The target is sulfiredoxin.

Target sequence: MLRTHTLPIDEVYVPVKRAKTLEAGKVEALANDILENGQTTPIRVRQGKGRYVLIEGYHRLEALRALGEETVTGFVVQARQH

Starting minibinder: PEEELRALRRLLRRFRRVRGLILETLREGPGEETEERLGLYFRIFRVFFRAFRRIIRRLREELEQQQ

Folding the sequences together gives this model.
């Protein structure tokens, strides 16, 4: 069972390819849902060198940031090693 | 009404934090990224406004029920 962690949003790196997929309408909808329902699906990150690297949950991360949050709940998963 | 007042205070704290984010964005100066971030914040203000109105409506209803 994966455990959730409270992660500083500023420590979560969003890869450039992922960052190009930002849709402001989705961020707005998620922000509204978070405020109305209080629901938060944890994001998924991997441990990188000196920071976390986002795997999943980009629009939720941005919605929380835009709502003025400083932290996010997430799963820290192991990246495949080669 | 205490629950609604707590919700209102939380929303106002969020608004103040976002105000800080906007000010930082403006300090970066004009540009495509700045315009995109400000557009997102405009959408977020609409979210805050709707939430604010909902809380005020519920507070008014609860005060009317207390007579």
């Amino acid at each position: 069972m994966l455990r959730t962690h409270t992660l500083p949003i500023d420590e979560v790196y969003v890869p450039v390819k992922r960052a190009k997929t930002l849709e402001a309408g989705k961020v707005e909808a998620l922000a509204n849902d978070i405020l109305e329902n209080g629901q938060t699906t944890p994001i998924r990150v991997r441990q990188g060198k000196g920071r976390y690297v986002l795997i999943e949950g980009y629009h939720r991360l941005e919605a929380l940031r835009a709502l003025g949050e400083e932290t996010v709940t997430g799963f820290v998963v192991q990246a495949r090693q080669h | 009404p205490e629950e609604e007042l707590r919700a209102l205070r939380r929303l106002l704290r969020r608004f103040r934090r976002v105000r800080g984010l906007i000010l930082e964005t403006l300090r970066e100066g004009p540009g495509e990224e700045t315009e995109e971030r400000l557009g997102l914040y405009f959408r977020i203000f609409r979210v805050f406004f709707r939430a604010f109105r909902r809380i005020i409506r519920r507070l008014r209803e609860e005060l009317e029920q207390q007579q």

All structures and changes in binding described here are computational predictions, unconfirmed by measurement.

## Positions 17 and 47

What do R17Y and V47I do to the starting binder?

They bring a large predicted loss. Binder Arg17 originally hydrogen-bonds to the backbone of target Gly68, while binder Val47 sits against target Glu28, Ala31, Asn32 and Leu35. Tyrosine may forfeit the bond and isoleucine may crowd the target helix, but the mutant cannot be placed reliably enough to tell.

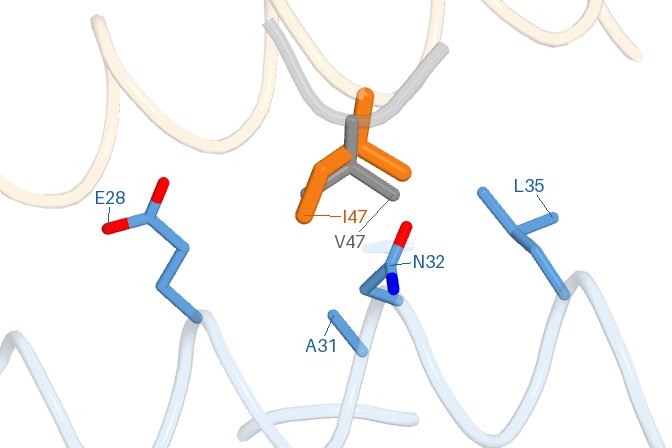
V47I beside target Glu28, Ala31, Asn32 and Leu35, with the old side chain gray, the new one orange and target residues blue. Throughout, dashed lines are the polar contacts of just the one model drawn; only those that persist from model to model count as bonds in the text.

## Positions 44 and 46

How does the starting design respond to I44N with R46E?

Predicted affinity decreases sharply. Binder Ile44 had rested on target Ala66, and binder Arg46 had formed a salt bridge with target Glu28. No dependable complex emerges, though a polar amide in a nonpolar contact and an acid facing another acid are both plausible costs.

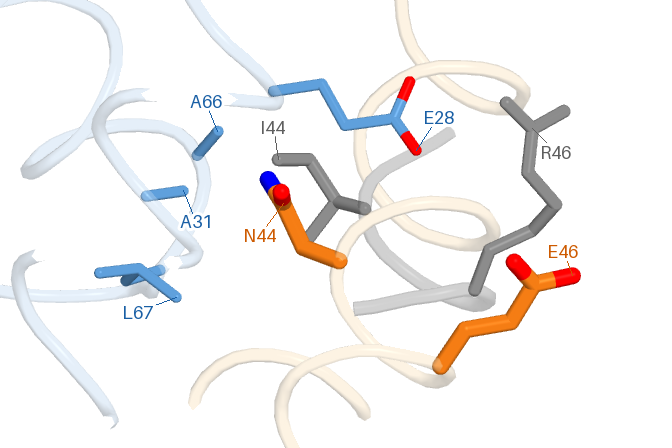
I44N and R46E with target Glu28, Ala31, Ala66 and Leu67.

## Tyrosine with alanine

What if R17Y is paired with V47A?

The calculation strongly disfavors this mutant and leaves its position uncertain. Alanine offers less surface to the target helix than valine does. However, the arginine that bonds to target Gly68 is again missing, so neither replacement can be blamed alone.

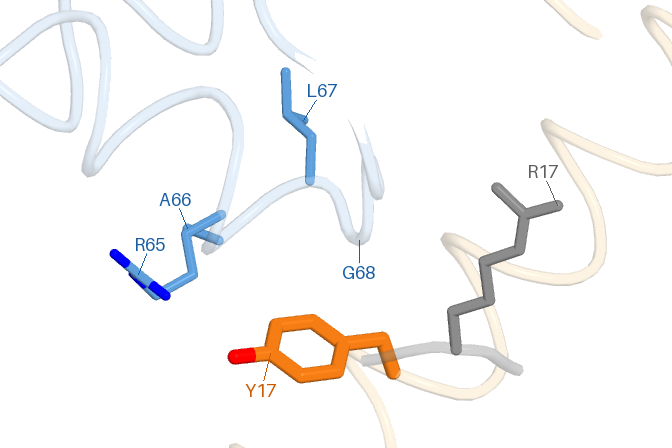
R17Y near target Arg65, Ala66, Leu67 and Gly68.

## Arginines 14 and 37

How do R14N and R37H fare?

They are predicted to be very damaging. Binder Arg37 has no steady partner on the target, whereas binder Arg14 lies against target Leu35, hydrogen-bonds to the Leu67 backbone and pairs with Glu69. Asparagine is probably too short to do all this, although there is no trustworthy model of the mutant complex.

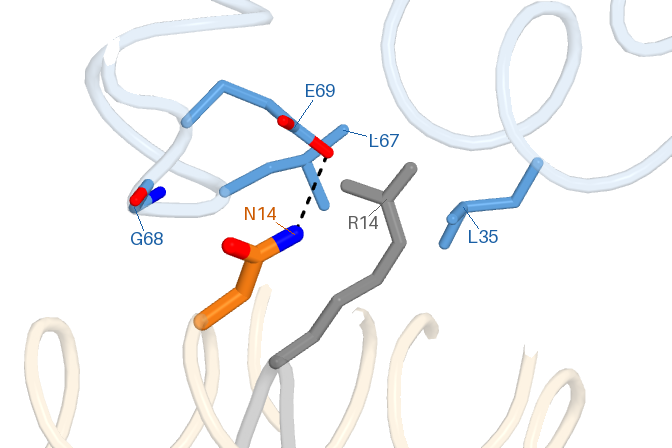
R14N with target Leu35, Leu67, Gly68 and Glu69.

## Lysine with tyrosine

What follows from I44K and R46Y?

The pair is expected to reduce affinity greatly, and its binding geometry is unresolved. Lysine puts a charge where isoleucine met target Ala66, and tyrosine cannot reproduce the salt bridge to target Glu28. Either could contribute.

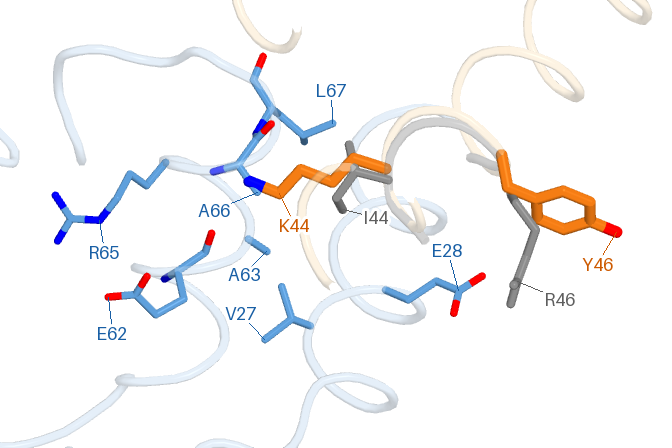
I44K and R46Y, laid onto the earlier design's pose, near target residues including Glu28 and Ala66.

## Positions 47 and 50

Does V47S with R50H change the prediction?

Yes, to a large loss against the starting design, with no reliable placement. Serine may suit the nonpolar surface of target Ala31 and Leu35 poorly. Histidine, shorter and mostly neutral, is unlikely to keep the salt bridge from binder Arg50 to target Glu28.

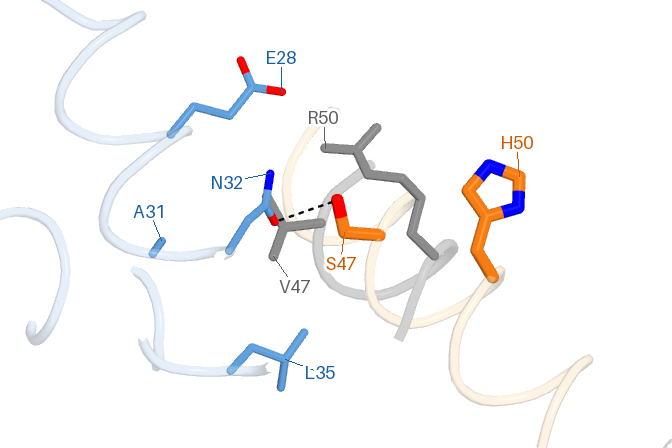
V47S and R50H with target Glu28, Ala31, Asn32 and Leu35.

## Positions 39 and 40

What comes of the neighboring replacements G39D and L40I?

They are predicted to be advantageous, and this mutant becomes the incumbent, the design on which further replacements are made. Binder Leu40 touched target Ala24 and Val27; Ile40 instead meets Leu22 and Ala24. Binder Asp39 only grazes target Ala24, though replacing a flexible glycine may steady the binder's second helix. The two effects cannot be separated.

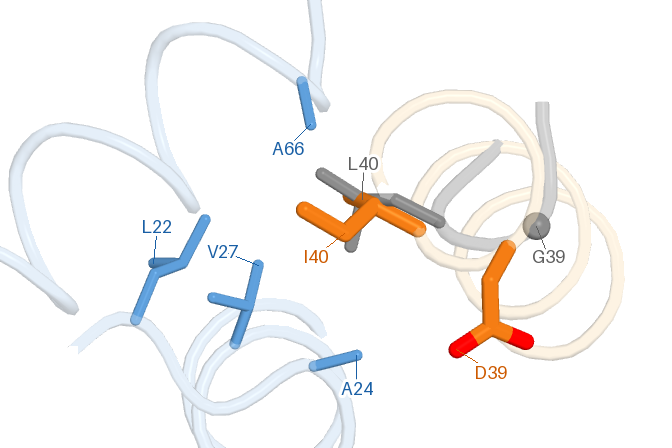
G39D and L40I with target Leu22, Ala24, Val27 and Ala66.

## Positions 14 and 47

How does a mutant adding R14I and V47L compare with the incumbent?

It is heavily disfavored by the calculation, which finds no convincing complex. Isoleucine cannot supply arginine's side-chain bonds to target Leu67 and Glu69, and leucine may fit poorly where valine sat on the target helix.

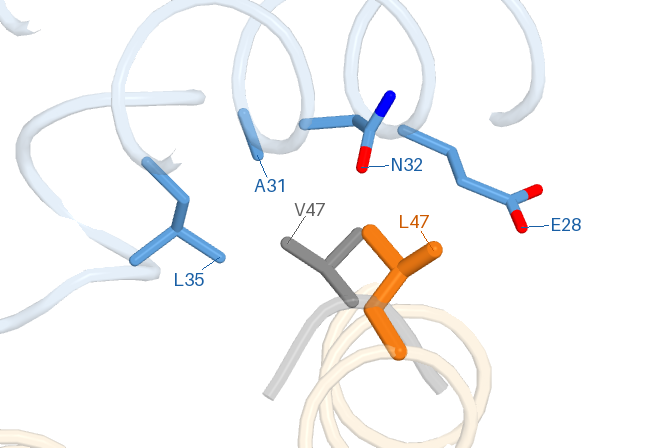
V47L against target Glu28, Ala31, Asn32 and Leu35.

## Positions 40 and 48

What happens when I40T and F48Y introduce two hydroxyl groups?

Predicted affinity decreases steeply. In the incumbent, Ile40 covers target Leu22 and Ala24, and binder Phe48 covers target Leu35 and Leu67. The mutant's contacts are uncertain, but burying hydroxyls against these nonpolar side chains could be costly.

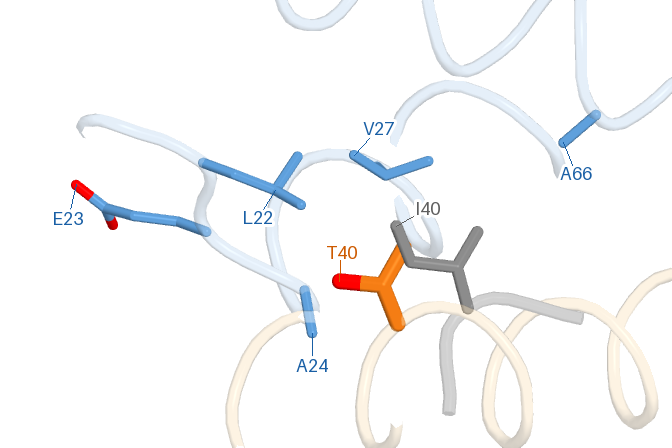
I40T with target Leu22, Glu23, Ala24, Val27 and Ala66.

## Positions 48 and 54

What is the effect of F48S with R54E?

A large loss is predicted, without a credible bound arrangement. Serine removes the ring that lay on target Leu35 and Leu67. Glutamate reverses the charge that paired with target Glu36, possibly turning attraction into repulsion.

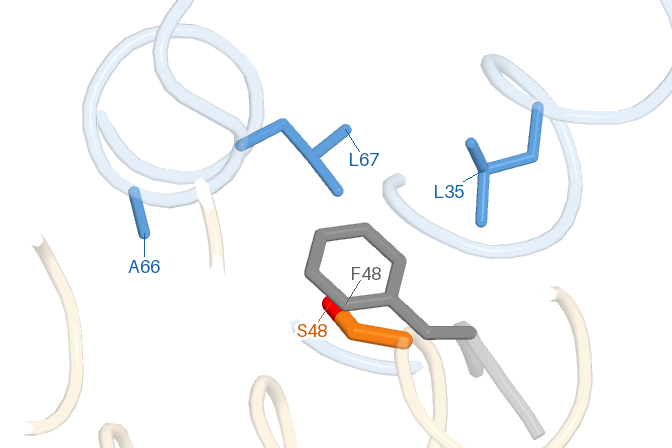
F48S near target Leu35, Ala66 and Leu67.

## Positions 17 and 36

Where do R17K and E36L lead?

They are expected to enhance affinity, and both join the incumbent. Binder Lys17 keeps the backbone hydrogen bond to target Gly68 and adds a salt bridge to Glu70. Binder Leu36 reaches target Leu22, where the former glutamate had no stable contact. Elsewhere, binder Ile40 picks up target Val27, while binder Val47 loses target Glu28. Either replacement could account for the gain.

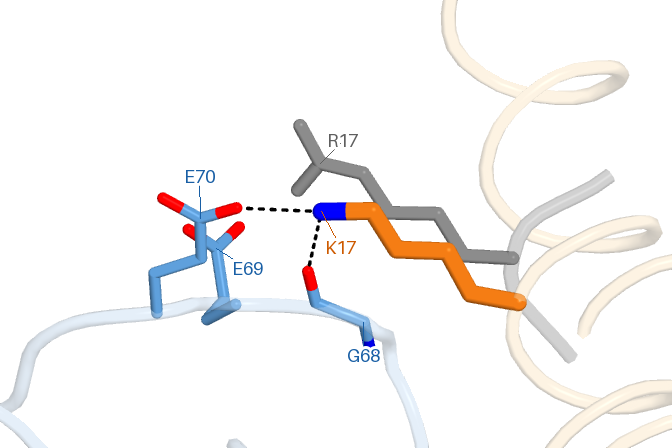
R17K beside target Gly68, Glu69 and Glu70.

## Positions 44 and 47

What does shortening two side chains with I44V and V47A do?

It is predicted to be highly damaging. Binder Val44 still touches target Ala66, and binder Val18 gains target Leu67. Binder Ala47 keeps target Ala31 and Asn32 but no longer reaches Leu35. That gap may matter, although such modest contact changes do not fully explain the size of the loss.

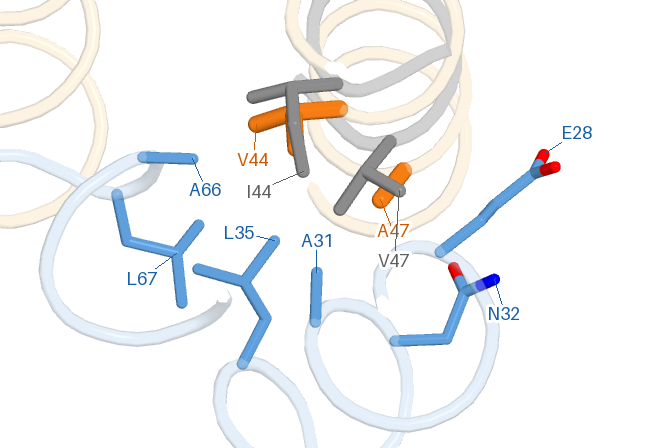
I44V and V47A with target Glu28, Ala31, Asn32, Leu35, Ala66 and Leu67.

## Arginines 14 and 43

How is the combination of R14G and R43K judged?

The calculation strongly disfavors it. Binder Gly14 merely brushes the target, giving up arginine's packing, its hydrogen bond and its salt bridge to target Glu69. Binder Lys43 stays against target Ala24 and Glu28 but lacks the former salt bridge, and binder Lys17 loses its pairing with target Glu70. Together, these missing polar links probably explain the result.

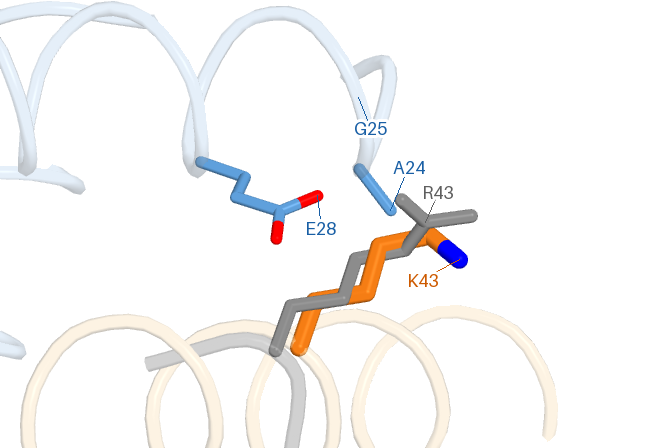
R43K with target Ala24, Gly25 and Glu28.

## Positions 44 and 48

What if I44V is combined with F48I?

Predicted affinity increases, and both replacements are carried forward. Binder Val44 now contacts target Ala31 and Leu67 as well as Ala66. Binder Ile48 retains target Leu67 but gives up Leu35, and binder Leu21 gains target Ala66. The smaller pair may let the helices settle closer. Since I44V also accompanied V47A, the earlier loss seems more likely to stem from the alanine or from that particular combination.

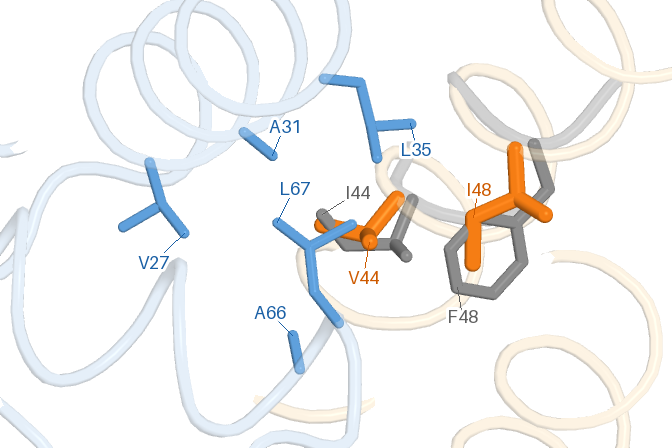
I44V and F48I with target Val27, Ala31, Leu35, Ala66 and Leu67.

## Positions 14 and 21

What do R14V and L21H do in the binder's first helix?

They are expected to reduce affinity, so the incumbent stays. Binder Val14 retains only packing against target Leu67. Binder His21 still touches target Ala66 and adds a hydrogen bond to the Arg65 backbone. That apparently cannot offset the missing arginine contacts, the broken salt bridge from binder Lys17 to target Glu70, and binder Val44's loss of target Ala31 and Ala66.

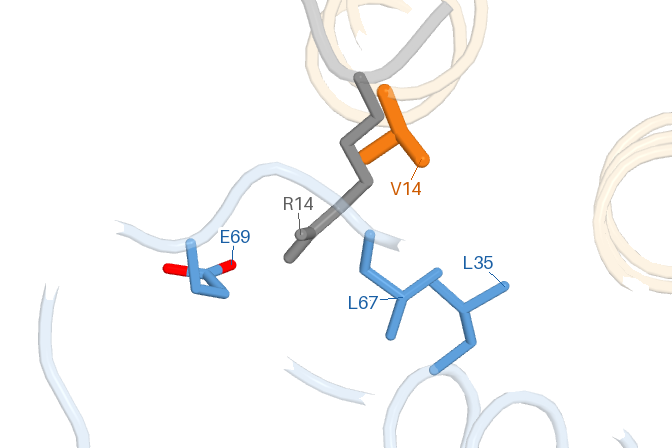
R14V near target Leu35, Leu67 and Glu69.

## Positions 39 and 54

How do the aromatic replacements D39W and R54Y perform?

They produce a large predicted loss. Despite its bulk, binder Trp39 only skims target Ala24, as aspartate did. Binder Tyr54 makes no lasting contact in place of arginine's salt bridge to target Glu36, which is the most visible candidate for the cause.

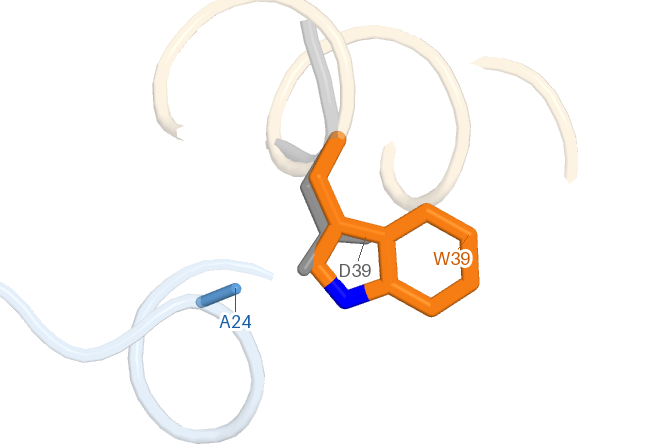
D39W beside target Ala24.

## The resulting design

Which design ranks highest overall?

It carries R17K, E36L, G39D, L40I, I44V and F48I. The calculation favors it over the start by a wide margin and models its interface confidently.

Final sequence: PEEELRALRRLLRRFRKVRGLILETLREGPGEETELRLDIYFRVFRVIFRAFRRIIRRLREELEQQQ

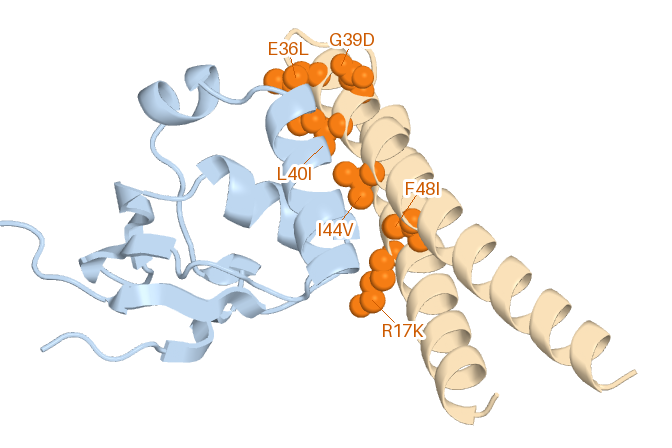
The whole final complex, with the target pale blue, the binder pale orange and side chains that differ from the start as orange spheres.

## The target's preferences

What does sulfiredoxin want from a binder?

The predictions favor a nonpolar center of compact, branched side chains. Binder Val44, Val47 and Ile48 together cover target Ala31, Asn32, Ala66 and Leu67, with binder Leu21 and Tyr41 also resting on target Ala66. Binder Leu36 and Ile40 extend this surface over target Leu22, Ala24 and Val27.

Around that center, they favor positive charges facing the target's glutamates: binder Arg14 with target Glu69, Lys17 with Glu70, Arg43 with Glu28 and Arg54 with Glu36. Binder Arg14 also provides packing and a hydrogen bond to the target backbone.

The predictions argue against replacing binder Arg14, Val47 or Arg54, and against polar or charged groups at binder positions 40, 44 and 48. Every mutant doing so is disfavored, but each carries two replacements, so these preferences for individual positions remain inferences.